How does a small helical protein grip a surface where greasy side chains lie among charged and polar ones? Covering the former frees them from water, while burying the latter without a partner carries a cost. This is the problem posed by a largely helical site on our target, the SWI/SNF-like complex subunit BAF250 C-terminal domain-containing protein.

The target sequence: LLRFLRDRKSAVCREMAVVLLASLAQGHSLAARAIALQERSIGDLLGFLEDSLAAAQCQKSQAGLVHEQNAPCEPASVDMMRRAARALLALAEVDESRSQFTLHESRLLDISVSPAVDSLVSQVICEVLFLIARP

The starting design, an 87-residue minibinder: QSYFEHLKNIAKMAIKEAKETIKEGEEKMKKDGFDPEIEKLIKEIKKLIKEVKKEMKEEDSEAAKRALQTLIKSLIRLILRLRRALQ

The two are predicted to dock like this:
Amino acid sequence: LLRFLRDRKSAVCREMAVVLLASLAQGHSLAARAIALQERSIGDLLGFLEDSLAAAQCQKSQAGLVHEQNAPCEPASVDMMRRAARALLALAEVDESRSQFTLHESRLLDISVSPAVDSLVSQVICEVLFLIARP
Amino acid sequence: QSYFEHLKNIAKMAIKEAKETIKEGEEKMKKDGFDPEIEKLIKEIKKLIKEVKKEMKEEDSEAAKRALQTLIKSLIRLILRLRRALQ
């Protein structure tokens, strides 16, 4: 499953992995725990968000050159970014995941203030940051 | 919704969290005694809150956006340091 999330050459594979990971993490506490304890799951979800934000920023820069031809990517990218953010929040509720999230603190901060980020995604990422710091 | 307005919304969230964390730090020091690291962090966070609020009142410009972005990240980092010190 994480192998598909790391496949930067196929947006369909990455998005399917995000949908499955988000559904598992939000729907079942044992699954959320298993995913959170995987060494690369948090990093790979953040990589998906970072790559999606980079793609969105590139499309905005090209808007004057390629008129509105990227519409399917924009709607799907926002919904998928929201799903990835909610998956991260579900994983952050697993106490054993805090050390893994702490390793990625700077990435979380950069995403939260990114120019391309959806406001709901940014809000959820801030909630992750505040959650992992609580006693 | 402009990027500058987005940054102001994130700043509002961070300020709210900062105020809650400051209260927790002050309560801990009343219960467990004075802690210089907690007091230092509270003072720095209060200073950053003032700077963030000042930048939120500025006109939307590239300089204002960069300043607010930097201040928000600094404020959140200090909030997290304070929470770790409370553990």

All structures here, and all verdicts on whether binding strengthens, weakens or holds steady, are computed rather than measured. Each variant mutates the best binder so far, called the template, and is compared with it.

## R84H

Arg84, on the binder's third helix, forms a salt bridge with target Glu105. Would R84H be likely to compromise the binder's hold?

Yes, the predicted hold weakens, and the starting design remains the template. His84 finds no lasting partner, probably because histidine is too short and too seldom charged to replace arginine opposite the glutamate.

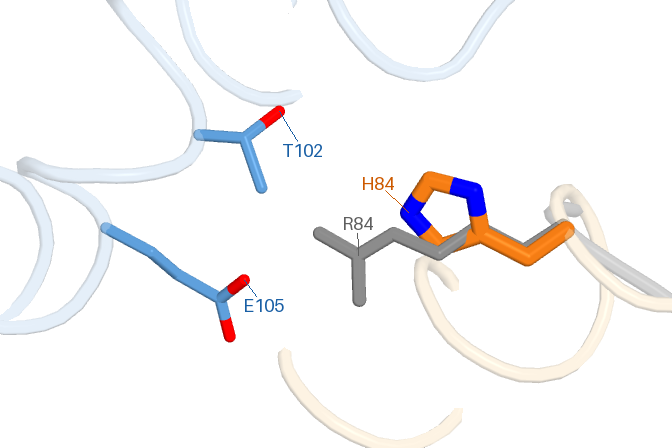
R84H beside target Thr102 and Glu105, with the old side chain in gray, the new one in orange and target residues in blue. In every panel, a dashed line is a polar contact in that particular model; the text goes by what most predictions agree on, which may be fewer bonds.

## I76S

Binder Ile76, also on the third helix, rests against target Leu109 and Phe130. Which should bind more tightly, the I76S variant or the template?

The template, by a wide predicted margin, so Ile76 stays. Serine still meets Leu109 but loses Phe130, and a new salt bridge from binder Glu20 to target Arg134 does not compensate. A small hydroxyl side chain presumably covers this hydrophobic patch poorly.

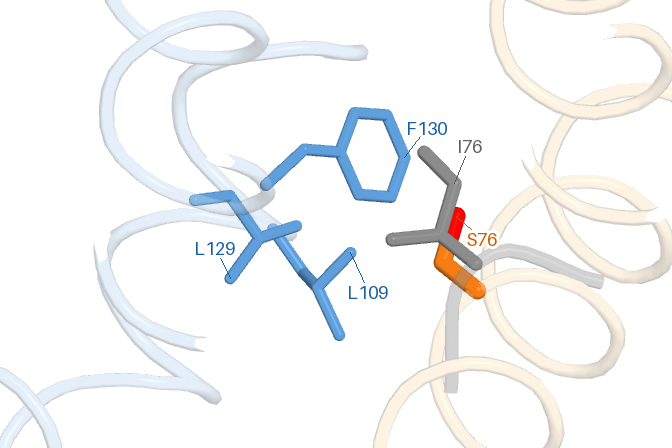
I76S with target Leu109, Leu129 and Phe130.

## E24M

Glu24, on the binder's first helix, has no sustained contact with the target. Tighter or looser binding after E24M?

Tighter, the prediction says, and this variant becomes the template. Met24 only grazes target Pro135, but binder Ile79 and Leu80 now meet target Phe130, and binder Arg83 hydrogen-bonds to its backbone. The benefit may come less from methionine's own contact than from a better seating of the third helix.

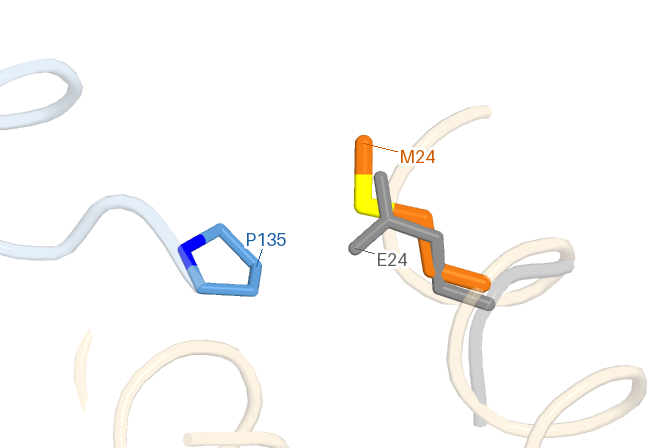
E24M with target Pro135.

## H6N and R83M

In the binder, first-helix His6 lies against target Val117 and Ser119. Third-helix Arg83 leans on target Ala133 and hydrogen-bonds to the backbones of Phe130 and Ala133. Would H6N with R83M be likely to weaken the hold?

Unlikely; the hold is predicted to tighten, and both mutations join the template. Asn6 keeps only Ser119, while Met83 stretches across target Phe130, Ala133, Arg134 and Pro135. Binder Glu17 gains a salt bridge to Arg134. Removing a positive charge near that arginine could help, but neither mutation can take the credit alone.

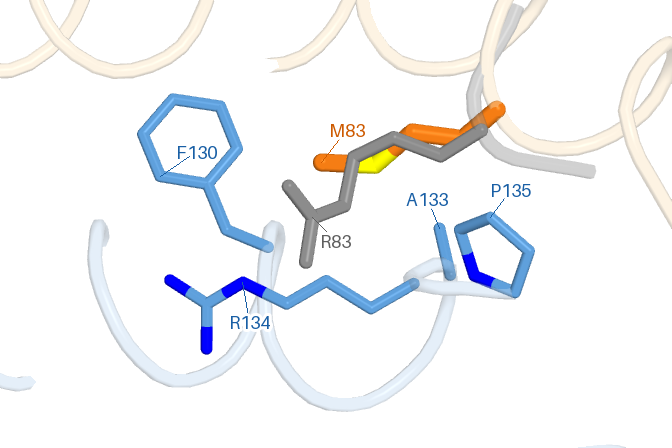
R83M with target Phe130, Ala133, Arg134 and Pro135.

## M13D and K73A

Binder Met13, on the first helix, covers target Gln123 and Cys126. Lys73, on the third, lies along target Leu109 and Val113 and pairs with Asp110. Compare the variant carrying M13D and K73A with the template: which binds more tightly?

The template is predicted to bind far better and is retained. Asp13 merely brushes Gln123, Ala73 keeps only Leu109, and binder Leu7 and Ile10 also lose contacts. Replacing methionine's nonpolar reach with a short, charged group is plausibly costly, though trimming the lysine may contribute.

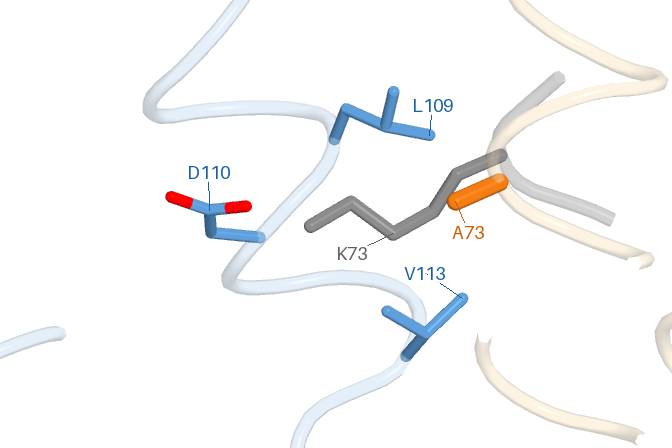
K73A with target Leu109, Asp110 and Val113.

## A18G and M83R

Binder Ala18, on the first helix, has no regular target partner, while Met83 touches target Phe130, Ala133, Arg134 and Pro135. Tighter or looser after A18G and M83R?

Neither, really: computed binding is about the same, and the template stands. The restored arginine meets Ala133 and hydrogen-bonds to the Phe130 backbone, while binder Glu17 loses its salt bridge. Unless A18G masks a difference, methionine at 83 is not essential to the earlier gain.

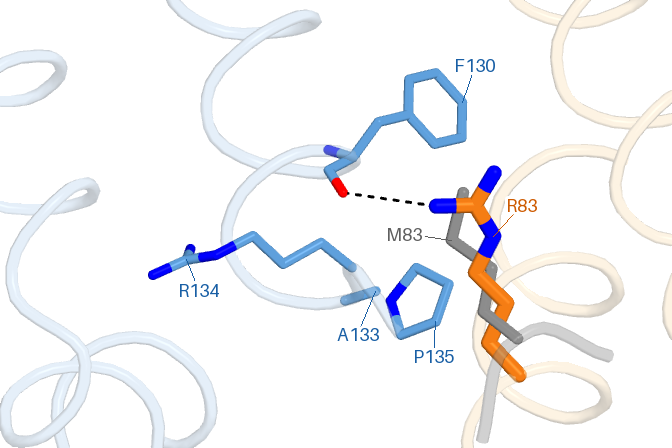
M83R with target Phe130, Ala133, Arg134 and Pro135.

## K73I

Binder Lys73 offers its hydrocarbon stem to target Leu109 and Val113 and its charge to Asp110. Would K73I be likely to compromise the grip?

Unlikely; the modelled grip hardly changes, and the template is kept. Ile73 touches only Val113, while binder Gln1 and Asn6 gain hydrogen bonds to target Ser119. Either the salt bridge is worth little or these new bonds offset its loss.

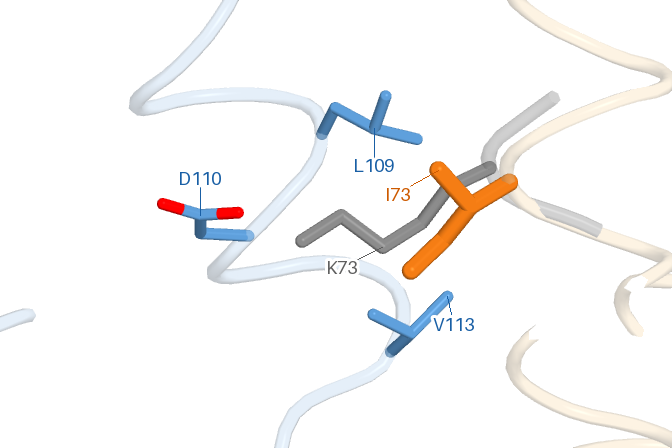
K73I with target Leu109, Asp110 and Val113.

## K30A and Q69K

Binder Lys30, on the first helix, makes no persistent target contact. Gln69, on the third, rests on target Val113 and hydrogen-bonds to its backbone. Which binds more tightly, the template or the variant with K30A and Q69K?

Neither; they look equivalent in the prediction, so the template stays. Ala30 does not engage the target either, and Lys69 keeps touching Val113 without the hydrogen bond, which suggests that the bond is dispensable.

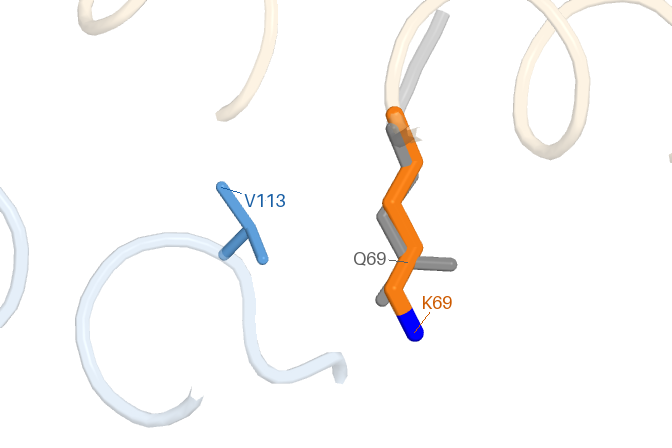
Q69K with target Val113.

## Q69Y

Q69Y puts an aromatic ring in place of the same binder glutamine, with its contact and backbone hydrogen bond to target Val113. Tighter or looser?

Neither is expected, and the template keeps Gln69. Tyrosine sits against Val113 without the bond, while binder Asn6 gains one to the backbone of target Val117. Position 69 seems to accept quite different side chains that can reach the valine.

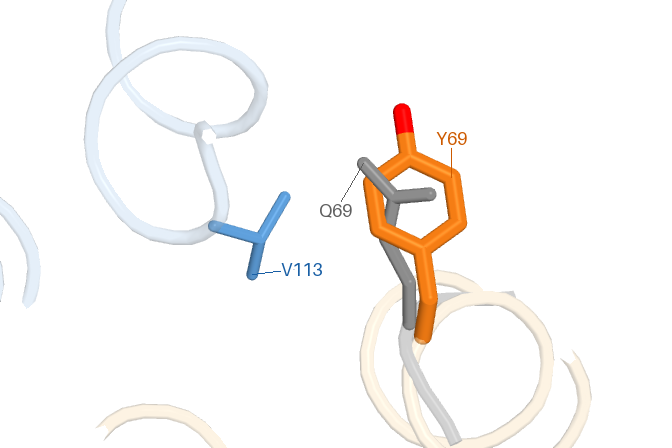
Q69Y with target Val113.

## Y3L and I10N

On the binder's first helix, Tyr3 covers target Val113, Ser114 and Pro115 and hydrogen-bonds to the Val113 backbone. Ile10 nestles against target Ser122, Gln123 and Cys126. Would Y3L with I10N be likely to loosen the hold?

Yes, the predicted loss is large, and both are discarded. Leu3 shifts to the target's Lys60, Pro115 and Ala116. Asn10 trades its packing for hydrogen bonds to target Ser122 and the Ser112 backbone. Such bonds must compete with water and may not repay the lost nonpolar contact, but either mutation could be responsible.

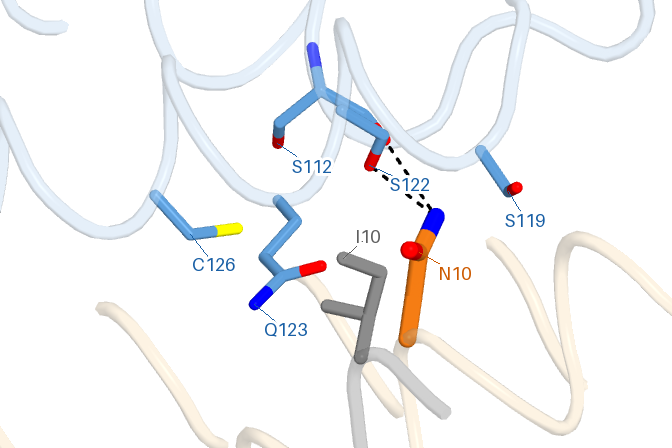
I10N with target Ser112, Ser119, Ser122, Gln123 and Cys126.

## D32E and M83N

Binder Asp32, on the first helix, lacks a stable target contact, whereas Met83 spans target Phe130, Ala133, Arg134 and Pro135. Set the variant with D32E and M83N beside the template: which holds more tightly?

They come out about level in the computation, and the template is unchanged. Glu32 finds no partner, and Asn83 retains only Ala133. Methionine's broad footprint again appears to matter less than its extent would suggest.

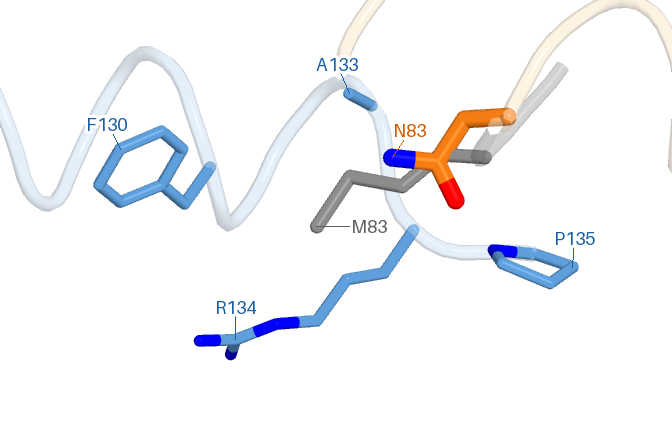
M83N with target Phe130, Ala133, Arg134 and Pro135.

## K73F and I79K

Binder Lys73 contacts target Leu109, Asp110 and Val113, and Ile79, further along the third helix, presses against target Phe130. Tighter or looser after K73F and I79K?

Much looser, by prediction, so neither is adopted. Phe73 keeps only Leu109, Lys79 just skims target Phe130 and Ala133, and binder Leu7 and Ile10 lose contacts. Since position 73 tolerates isoleucine, suspicion falls on the new charge beside the Phe130 ring, although this pair cannot prove it.

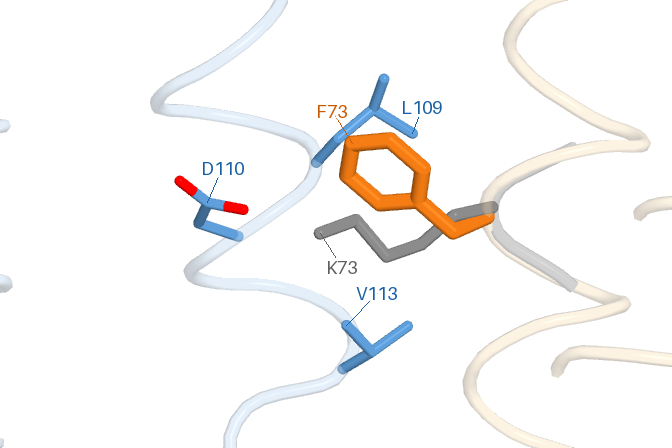
K73F with target Leu109, Asp110 and Val113.

## A14V and L86F

Ala14, on the binder's first helix, scarcely reaches target Phe130, and Leu86, on its third, rests on target Pro135. Would A14V with L86F be likely to compromise the hold?

Unlikely; the predicted hold stays about the same, as does the choice of template. Val14 now meets Phe130 fully and Phe86 keeps Pro135, but binder Ile10 loses target Cys126 and binder Met83 loses Pro135. The added bulk may simply redistribute contact.

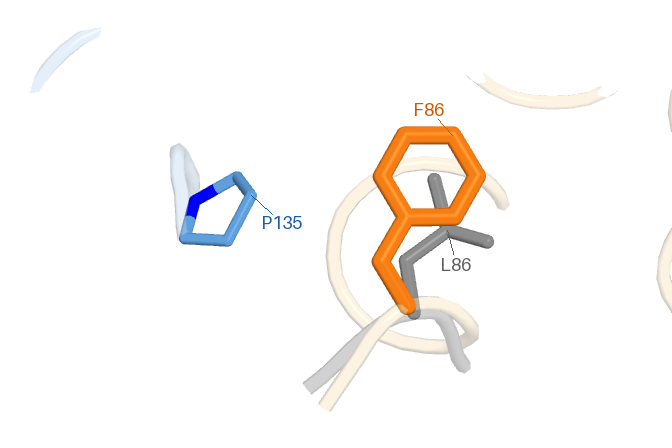
L86F with target Pro135.

## N9G and K73H

Binder Asn9, on the first helix, lightly touches target Ser119 and Gln123, while Lys73 meets target Leu109, Asp110 and Val113. Which binds more tightly, the variant with N9G and K73H or the template?

Neither has a clear computed edge, so the template remains. Gly9 makes no lasting contact and His73 keeps only Leu109. The salt bridge to Asp110 again looks optional.

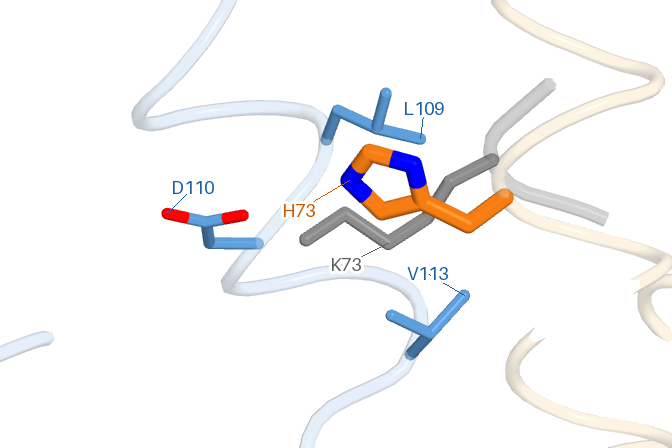
K73H with target Leu109, Asp110 and Val113.

## I79F

Binder Ile79 sets a branched aliphatic side chain against target Phe130. Tighter or looser binding after I79F?

Looser in the model, so isoleucine stays. Phe79 still meets Phe130, but binder Met13 moves from target Cys126 to Phe130, binder Leu80 loses target Leu129, and binder Met83 loses Phe130. The larger ring probably disturbs its neighbors, suggesting that shape matters here as well as greasiness.

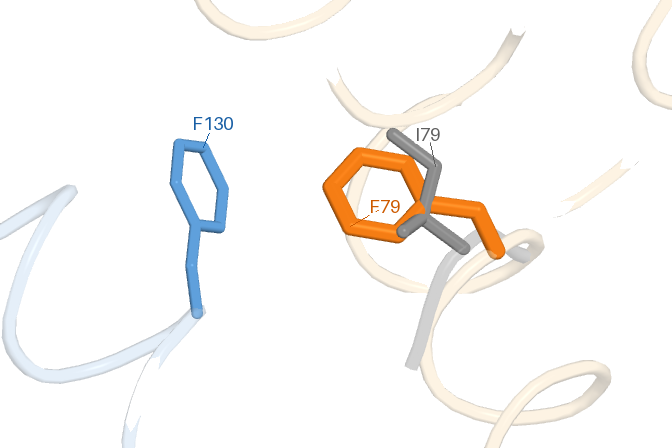
I79F with target Phe130.

## K73Y

Binder Lys73 still lies across target Leu109 and Val113, with its salt bridge to Asp110. Would K73Y be likely to weaken the grip?

Unlikely; the grip is expected to stay much the same, and the template is retained. Tyr73 touches Leu109 and hydrogen-bonds to Asp110, and binder Gln1 gains a hydrogen bond to target Ser119. Together with isoleucine and histidine, tyrosine points to a permissive position.

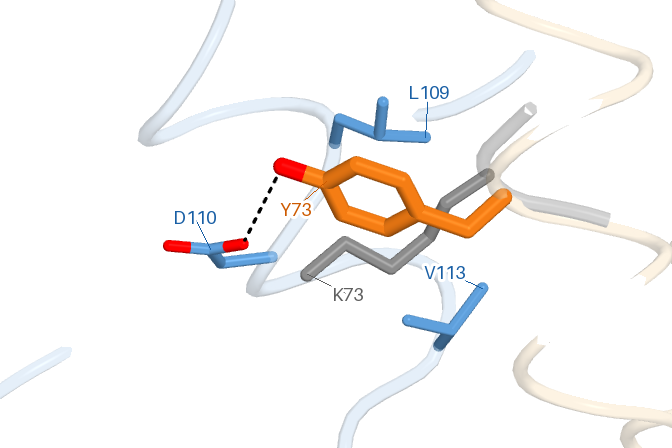
K73Y with target Leu109, Asp110 and Val113.

## The design and its lessons

The best design overall is the variant that adds H6N and R83M to E24M. It is predicted to bind far better than the starting design, and its interface is modelled with confidence.

Its sequence: QSYFENLKNIAKMAIKEAKETIKMGEEKMKKDGFDPEIEKLIKEIKKLIKEVKKEMKEEDSEAAKRALQTLIKSLIRLILRLMRALQ

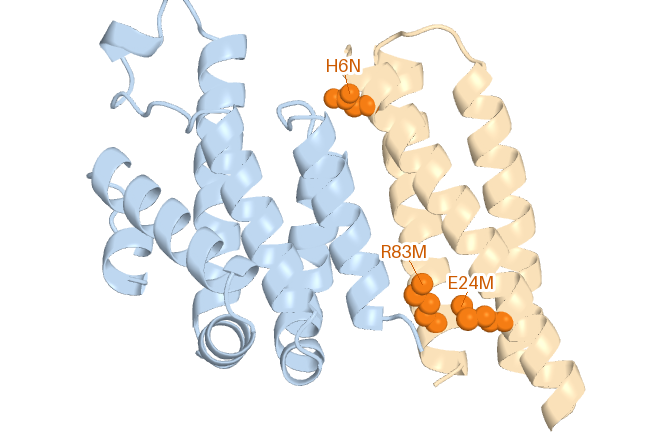
The whole final complex, with the target in pale blue, the binder in pale orange and the side chains from H6N, E24M and R83M as orange spheres.

The predictions favor a binder whose first and third helices cover the target's nonpolar patches with well-fitted side chains. The clearest cases are binder Ile76, against target Leu109 and Phe130, and binder Ile79, against Phe130. They also favor a long, positive side chain at binder position 84 to reach target Glu105. On the first helix, aromatic Tyr3 and nonpolar Ile10 and Met13 look worth keeping, though that evidence comes from paired mutations. Methionine is preferred over glutamate at 24, and Asn6 with Met83 is favored as a pair. Binder positions 69, 73 and 83 each accept several kinds of side chain with little predicted change.

The predictions disfavor serine at binder position 76, phenylalanine at 79 and histidine at 84. Above all, they argue against making the binder's central hydrophobic contacts polar: every variant with a large predicted loss puts a polar or charged residue at position 10, 13, 76 or 79.